The binder covers a surface of the Corynebacterium durum bacterial sensory transduction regulator made of a helix face, the strand beside it and nearby loops rich in acidic residues. It is a minibinder of 77 residues. All the complexes here are computer models, and the binding outcomes are predictions drawn from them, not measurements.

Target sequence: MKGDTMALPAVTTQRIEAVLKDEELEYGVDDDNEVFASFVNANFFYRIVEDIELLFIYGYWRAETADSDLVARLREFIKDKNSDIYLPKLTMVFLDDGLLRVGYEYSAPVGGGLTDEQLHNTIIAVFGTTFSVLEELEQAFPELVTWDVEEGED

Starting binder: PSFKEIYKALLKRLDGNEKAARSAAKNIKRALKNPKVNLYAYLGGFFVIISPKQAKELRELSDDPDAQVDYIVSLIR

Predicted starting complex, target first:
């Protein structure tokens, strides 16, 4: 029983903060003791679901739209990417106003604990795979990128 | 530095890969405009995380786009 004699440390909010701090990233901890980090075009939330021992990492691309043609195109993008990639799982998230945002999700069972290296690598892989999708999104939907100056027109 | 100046420095460093240079230039430009937020960039198949501290360092190199690109490359994981 290798796991019983070599128990790995549990994943905790504090250990997630340590990874983000090592990367010198700005982050916060909310009233529910969940870590979050924001980038210029995306955010990430880190939830430990204790009853099923799951590390759930999720977030949303910054763009919002209610335009029916763009919603239809984003739906097809999400369907195609979910059929084509291992990570992340992409979602459609409709806000109270009917605005659509694209979400991304990761789920990792952590019931046996993780080493510091495993936790660090997990968090970094979430960034890398998410940002790869966001690069494709912003290339395919430049009209939704309203927070930049236009590239090449400077 | 302008987008075009950063793009040209990146294009040289990325061996003429226009798509990668354009994407990286966009992300570097974001870092220069948003030094208080977390950012990332892709550099020909690698990504880097750009912290607010690193965005400040990058901004201090604004007179030398080649130095800015060298700094960003040094952050590759």
């Amino acid at each position: 029983m290798k796991g019983d004699t070599m128990a790995l440390p549990a994943v905790t909010t504090q250990r997630i903060e340590a990874v983000l701090k090592d990367e010198e990233l700005e982050y916060g901890v909310d009233d529910d003791n969940e870590v979050f980090a924001s980038f210029v075009n995306a955010n990430f939330f880190y939830r430990i679901v204790e009853d099923i021992e799951l590390l759930f990492i999720y977030g949303y691309w910054r763009a919002e739209t209610a335009d029916s043609d763009l919603v239809a195109r984003l739906r097809e993008f999400i369907k195609d990417k979910n059929s084509d990639i291992y990570l992340p799982k992409l979602t459609m998230v409709f806000l109270d106003d009917g605005l659509l945002r694209v979400g991304y999700e990761y789920s990792a069972p952590v019931g046996g604990g993780l080493t510091d290296e495993q936790l660090h690598n997990t968090i970094i892989a979430v960034f890398g795979t998410t940002f790869s999708v966001l690069e494709e999104l912003e290339q395919a939907f430049p009209e939704l990128v309203t927070w930049d100056v236009e590239e090449g027109e400077d | 530095p302008s987008f075009k100046e950063i793009y040209k420095a990146l294009l040289k460093r990325l061996d003429g890969n226009e798509k990668a240079a354009r994407s990286a230039a966009k992300n570097i430009k974001r870092a220069l405009k948003n030094p208080k937020v977390n950012l990332y960039a892709y550099l020909g198949g690698f990504f880097v995380i750009i912290s607010p501290k690193q965005a400040k360092e990058l901004r201090e190199l604004s007179d030398d786009p080649d130095a800015q690109v060298d700094y960003i490359v040094s952050l590759i994981r």

Each variant is compared with its parent, the best design up to that point.

## Variant 1: K29M+N34Y

Problem: Is the K29M+N34Y variant predicted to bind the target less well than the starting binder?

Solution: No, it is predicted to bind better, and it becomes the parent. Binder loop residue Asn34 only grazes target Val40, whereas Tyr34 rests against it and hydrogen-bonds to the backbone of target Trp147. In helix 2, K29M trades a faint contact with target Asp154 for one with Val149. The tyrosine's reach may help, but neither edit is tested alone.

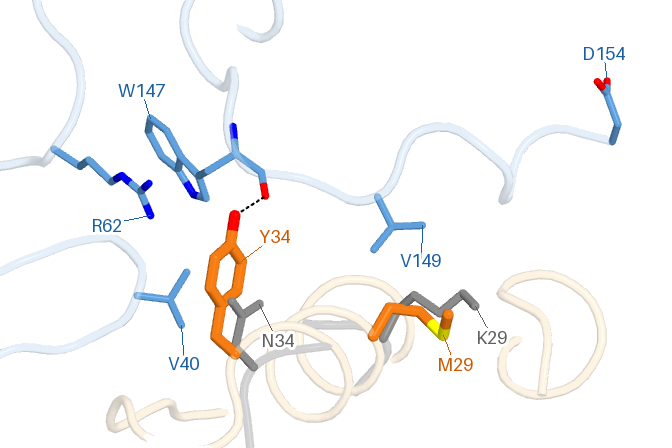
K29M+N34Y, with old side chains gray, new ones orange and target residues, including Val40, Trp147 and Val149, blue. Throughout, dashed lines are the polar contacts of just the one model drawn; the text goes by what most predictions agree on, which may be fewer bonds.

## Variant 2: F47L

Problem: Does the modelled F47L variant bind the target more tightly than the parent does?

Solution: Yes, the prediction is tighter binding, and the edit is kept. On the binder's second strand, Phe47 meets target Phe127, Gly128 and Phe131, while Leu47 retains only Phe127. Elsewhere, binder Arg30 gains contact with target Trp147, though binder Tyr34 loses its hydrogen bond. The smaller side chain may let the binder settle more comfortably.

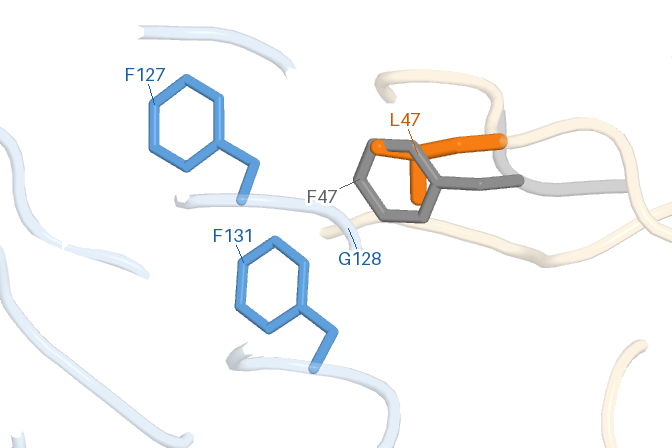
F47L beside target Phe127, Gly128 and Phe131.

## Variant 3: K26W

Problem: Would K26W make predicted binding any different from the parent's?

Solution: Yes, it is predicted to be far weaker, so the parent stays. Lys26, in the binder's second helix, forms salt bridges with target Asp148 and Glu151. With Trp26, the binder cannot be placed reliably. A bulky, uncharged ring probably suits this acidic loop poorly.

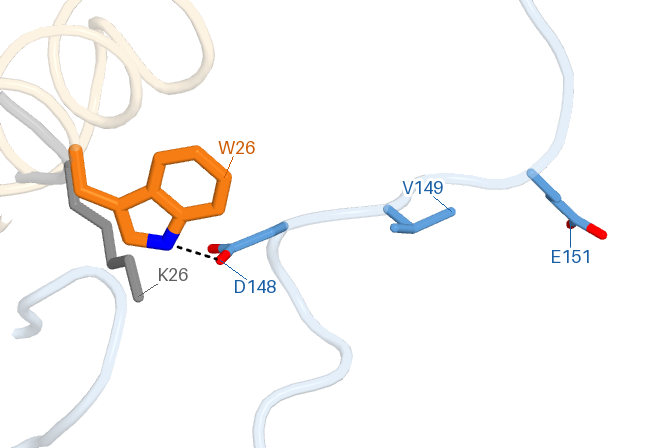
K26W with target Asp148, Val149 and Glu151.

## Variant 4: Y34P+L47F

Problem: Is the Y34P+L47F variant expected to bind less well than the parent?

Solution: Yes, far less well by prediction, and both edits are dropped. In the parent, binder Tyr34 lies against target Val40 and Trp147, and binder Leu47 against target Phe127. The variant has no dependable bound arrangement. Earlier designs dock with Phe47, so suspicion falls on proline, which removes the aromatic ring and constrains the loop, though its effect is not isolated.

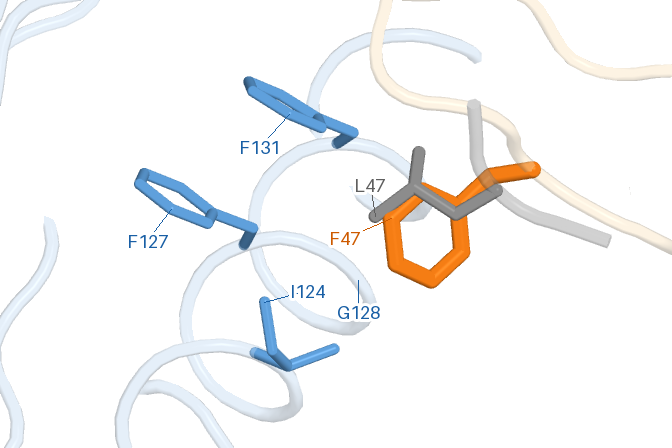
L47F among target Ile124, Phe127, Gly128 and Phe131.

## Variant 5: K19E+R22M

Problem: Does K19E+R22M give tighter predicted binding than the parent has?

Solution: No, predicted binding is much looser, and the parent stands. In helix 2, binder Lys19 skims target Gln139 and binder Arg22 forms a salt bridge with target Glu151. The variant's position on the target is uncertain. Removing two positive charges and adding a negative one plausibly works against an acidic surface.

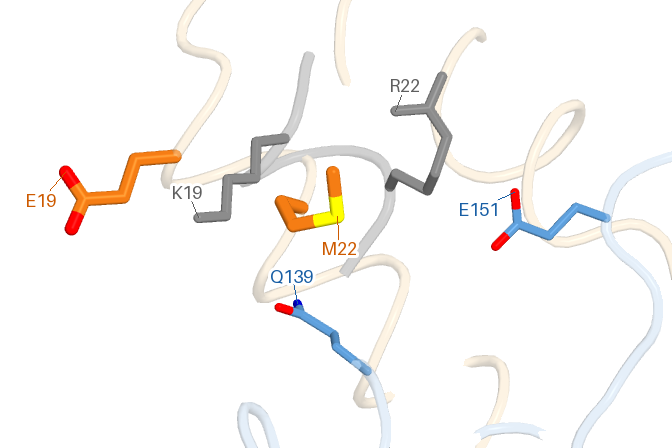
K19E+R22M laid onto the parent's pose, near target Gln139 and Glu151.

## Variant 6: L39A+Y42Q

Problem: Would L39A+Y42Q leave the modelled binder binding any differently from the parent?

Solution: Yes, it is predicted to bind more strongly, and both edits carry forward. On the first strand, binder Leu39 sits against target Val40, while binder Tyr42 contacts target Phe131 and Glu135 and hydrogen-bonds to the backbone of Gly128 and Ser132. Ala39 and Gln42 make only light contact, which does not itself explain the gain. The binder may seat differently, since its Ile49 now reaches target Phe39 and Phe127, and its Arg30 target Val40.

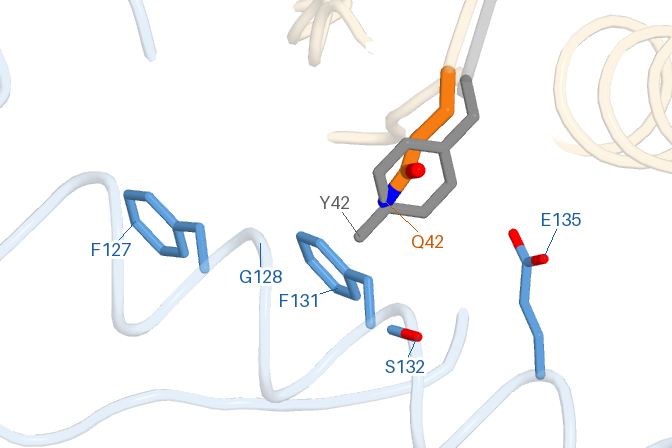
Y42Q facing target Gly128, Phe131, Ser132 and Glu135.

## Variant 7: N38D

Problem: Is the N38D variant computed to bind less well than the parent?

Solution: Yes, computed binding is far poorer, and the edit is discarded. Binder Asn38, on the first strand, nestles against target Leu25, Glu26 and Phe39 and hydrogen-bonds to the backbone of Glu26 and Ser38. Asp38 yields no trustworthy complex. Although similar in shape, its side chain cannot donate hydrogen bonds and brings negative charge near target Glu26, which likely explains the loss.

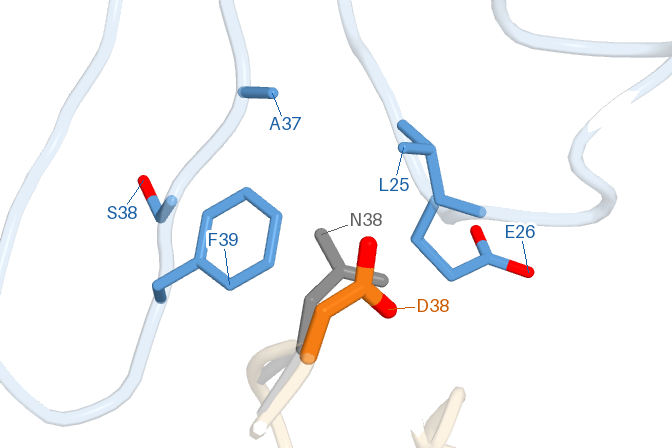
N38D laid onto the parent's pose, with target Leu25, Glu26, Ser38 and Phe39.

## Variant 8: R30I+Y40I

Problem: Does the modelled R30I+Y40I variant bind more tightly than the parent?

Solution: No, it is predicted to bind far less tightly and is set aside. In helix 2, binder Ile30 still touches target Val40 and Trp147 but lacks the arginine's salt bridges to Glu138 and Asp148. On the first strand, binder Ile40 meets target Phe39 and Phe131 but lacks the tyrosine's hydrogen bond to Glu135. Nonpolar contact seems a poor substitute for these polar links, though the edits' shares are unknown.

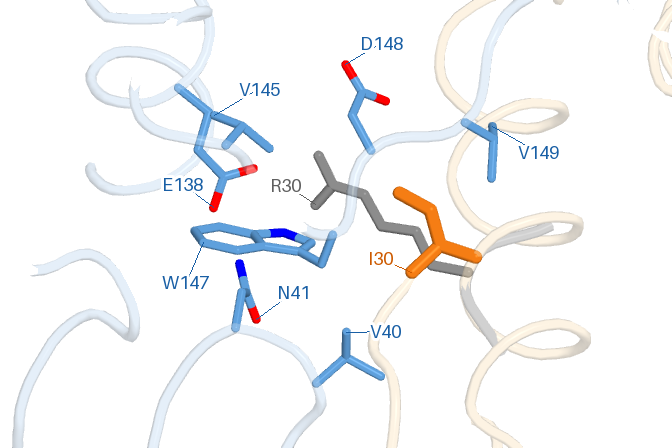
R30I with target Val40, Glu138, Trp147 and Asp148.

## Variant 9: K19H

Problem: Would K19H change predicted binding relative to the parent?

Solution: No, the prediction is essentially the same, and the parent is retained. Neither Lys19 nor His19, in the binder's second helix, holds a steady contact with the target. Binder Ile49 loses contact with target Phe127 at no evident cost.

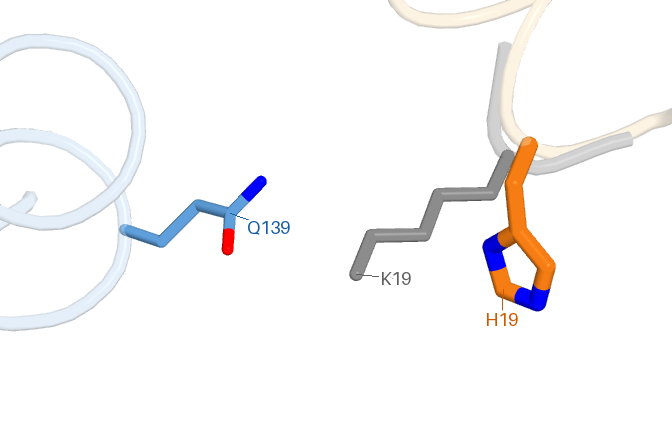
K19H and target Gln139.

## Variant 10: F3H+K26R

Problem: Is the F3H+K26R variant expected to bind less well than the parent?

Solution: No, it is expected to bind about as well, and neither edit is adopted. In helix 1, binder His3 loses the phenylalanine's contact with target Glu151. Binder Arg26 exchanges the lysine's salt bridges to target Asp148 and Glu151 for one to Glu138. Unlike tryptophan, arginine preserves the positive charge, which may matter more than the particular partner.

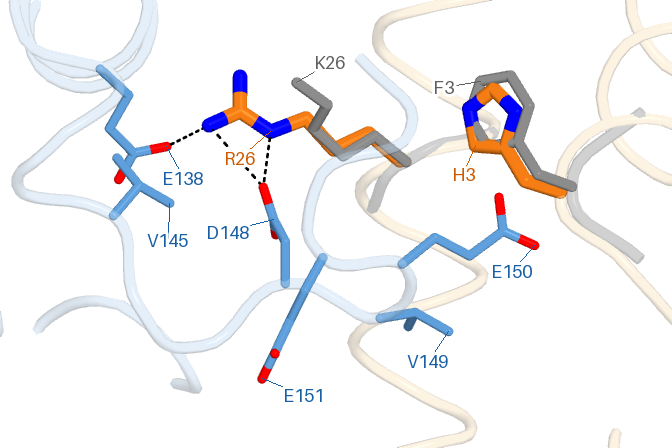
F3H+K26R with target Glu138, Asp148 and Glu151.

## Variant 11: F3Y

Problem: Does the modelled F3Y variant bind more tightly than the parent does?

Solution: No, about as tightly by prediction, so binder Phe3 stays. Either ring leans on target Glu151, and the added hydroxyl shows no hydrogen bond to the target. As in variant 10, binder Arg22 loses its salt bridge to target Glu151 without apparent penalty.

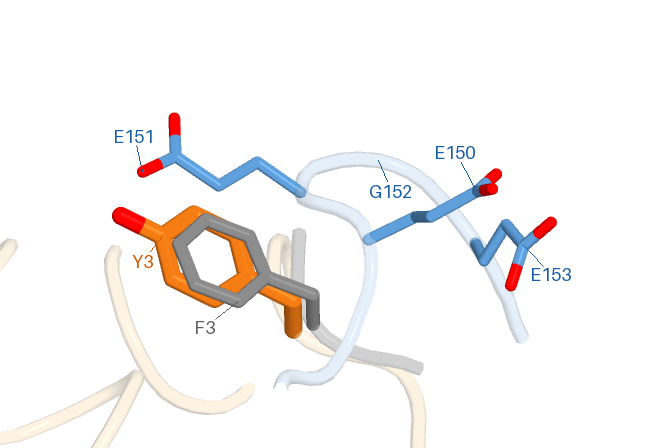
F3Y near target Glu150, Glu151, Gly152 and Glu153.

## Variant 12: Y40S+I49N

Problem: Would Y40S+I49N leave predicted binding any different from the parent's?

Solution: Yes, it is predicted to be much weaker, and the parent remains. Binder Ser40 touches target Phe39 and Phe131 but loses the tyrosine's hold on Glu135. On the second strand, binder Ile49 contacts target Leu25, Phe39 and Phe127, whereas Asn49 keeps only Leu25. Serine is probably too short and asparagine too polar for these sites, and either could dominate.

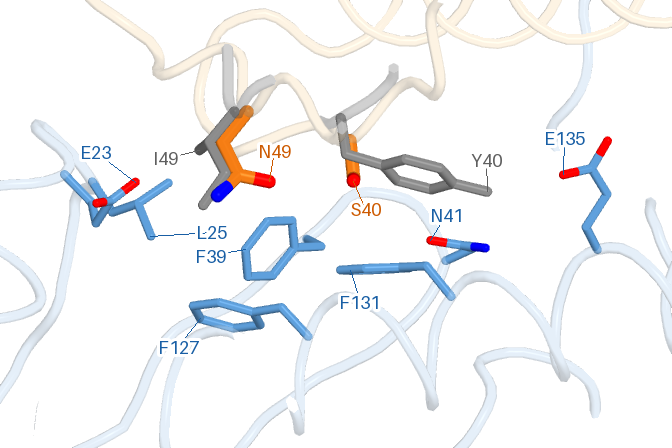
Y40S+I49N with target Leu25, Phe39, Phe127, Phe131 and Glu135.

## Variant 13: R22Y+Y40R

Problem: Is the R22Y+Y40R variant predicted to bind less well than the parent?

Solution: Yes, predicted binding falls sharply, and the pair is dropped. Binder Tyr22 replaces the salt bridge to target Glu151 with a hydrogen bond. Binder Arg40 lies against target Phe39 and Phe131, but binder positions 27 and 40 both lose their hydrogen bonds to target Glu135. Since the Arg22 bridge seems dispensable, Y40R is the likelier cause, though it is not tested alone.

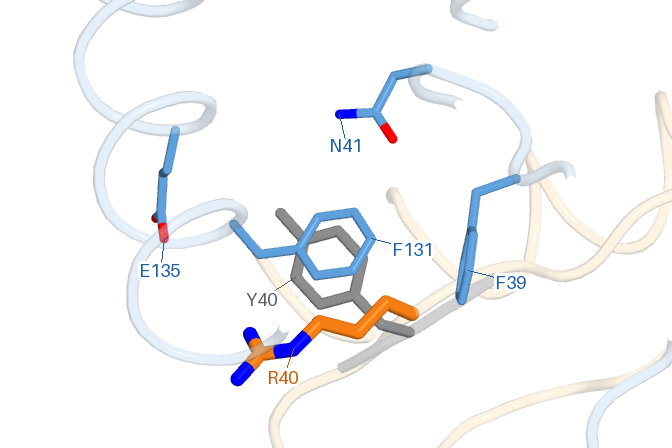
Y40R beside target Phe39, Asn41, Phe131 and Glu135.

## Variant 14: V37R+A39R

Problem: Does V37R+A39R give tighter computed binding than the parent has?

Solution: No, computed binding is far looser, and neither edit is kept. Binder loop residue Val37 fits against target Ser38, Phe39 and Val40, and binder Ala39 brushes the latter two. With the arginines, no convincing placement emerges. Long, charged side chains may crowd the place where binder and target strands pair.

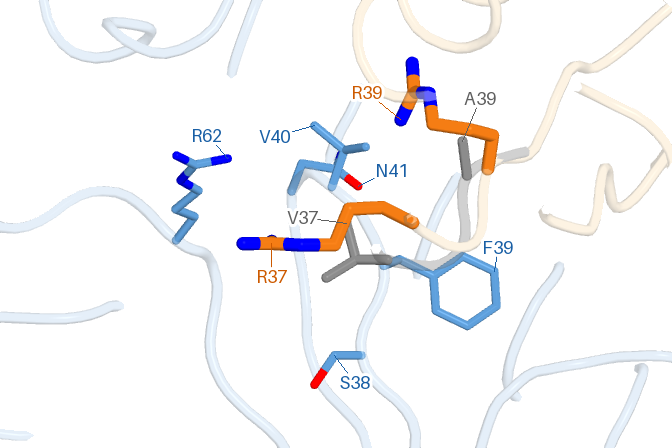
V37R+A39R with target Ser38, Phe39, Val40 and Arg62.

## Variant 15: Q42F

Problem: Would Q42F leave the modelled binder binding any differently from the parent?

Solution: Yes, it is predicted to bind more strongly, and it becomes the parent. Binder Gln42 only skims target Gly128, Phe131 and Ser132, while Phe42 presses against these and Glu135. Binder Lys33 and Tyr34 also gain hydrogen bonds to the backbone of target Trp147. The flat ring probably covers the helix surface left open by glycine. The gain in variant 6 therefore need not mean that this site disfavors aromatic rings.

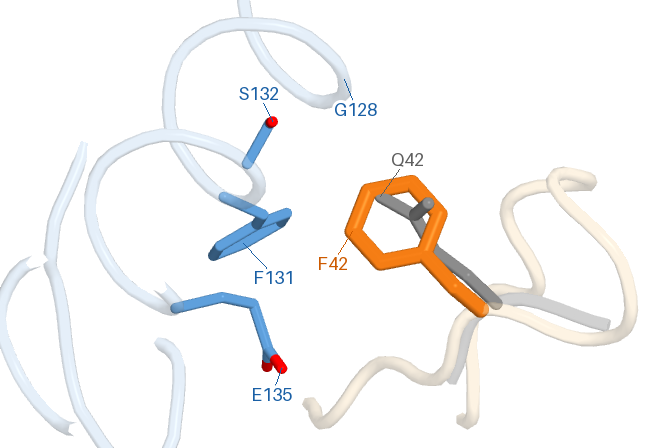
Q42F facing target Gly128, Phe131, Ser132 and Glu135.

## Variant 16: N38V+F42S

Problem: Is the N38V+F42S variant expected to bind less well than the parent?

Solution: Yes, it is expected to bind far less well, and the parent stands. No reliable complex is available to inspect. Binder Val38 cannot make the asparagine's side-chain hydrogen bonds to target Glu26 and Ser38, and binder Ser42 lacks the ring that covers target Gly128 and Phe131. Both losses plausibly contribute.

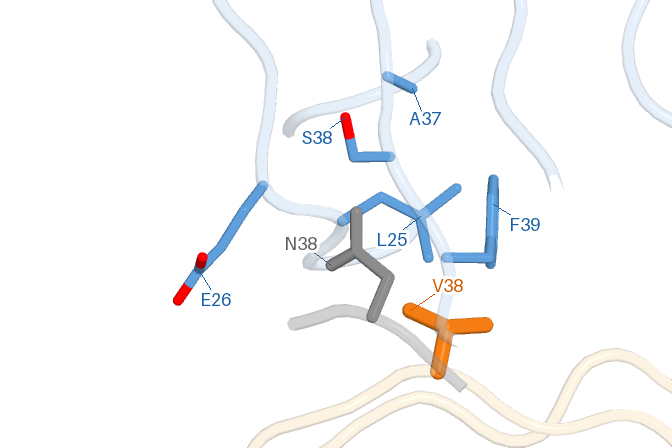
N38V with target Leu25, Glu26, Ser38 and Phe39.

## The resulting design

The best design overall is variant 15, which differs from the start by K29M+N34Y+L39A+Y42F+F47L. It is predicted to bind far better than the start, with a confidently modelled interface.

Final binder: PSFKEIYKALLKRLDGNEKAARSAAKNIMRALKYPKVNAYAFLGGFLVIISPKQAKELRELSDDPDAQVDYIVSLIR

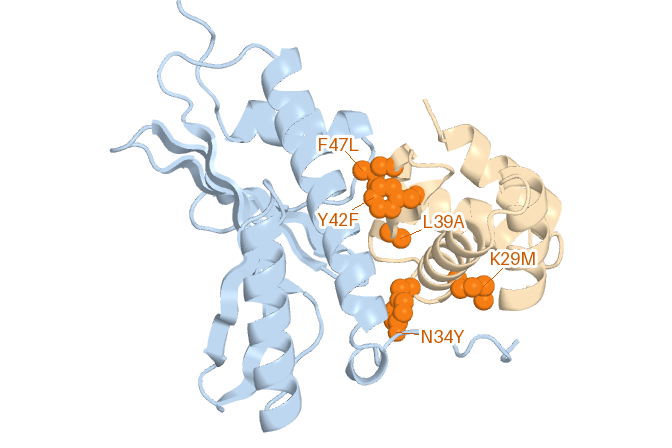
The whole final complex, with the target pale blue, the binder pale orange and side chains that differ from the start as orange spheres.

The predictions favor a binder whose Asn38 pairs backbone to backbone with target Ser38 and Val40 while its amide supplies further hydrogen bonds. Compact Val37 and Ala39 flank it on the binder. Over the target's helix and neighboring nonpolar patch, they favor binder Phe42, leucine over phenylalanine at 47, and probably Ile49 and Tyr40, which hydrogen-bonds to target Glu135. Near target Glu138 and Asp148, they favor positive charge at binder positions 26 and 30, with binder Tyr34 against target Val40 and Trp147.

Binder positions 3 and 19 tolerate some change. The evidence is clearest at 26, 38, 42 and 47, where edits are tested singly. The predictions argue against aspartate at 38 and tryptophan at 26 and, less directly, against proline at 34, arginines beside Asn38, replacing Tyr40, a polar residue at 49, or stripping positive charge from the second helix.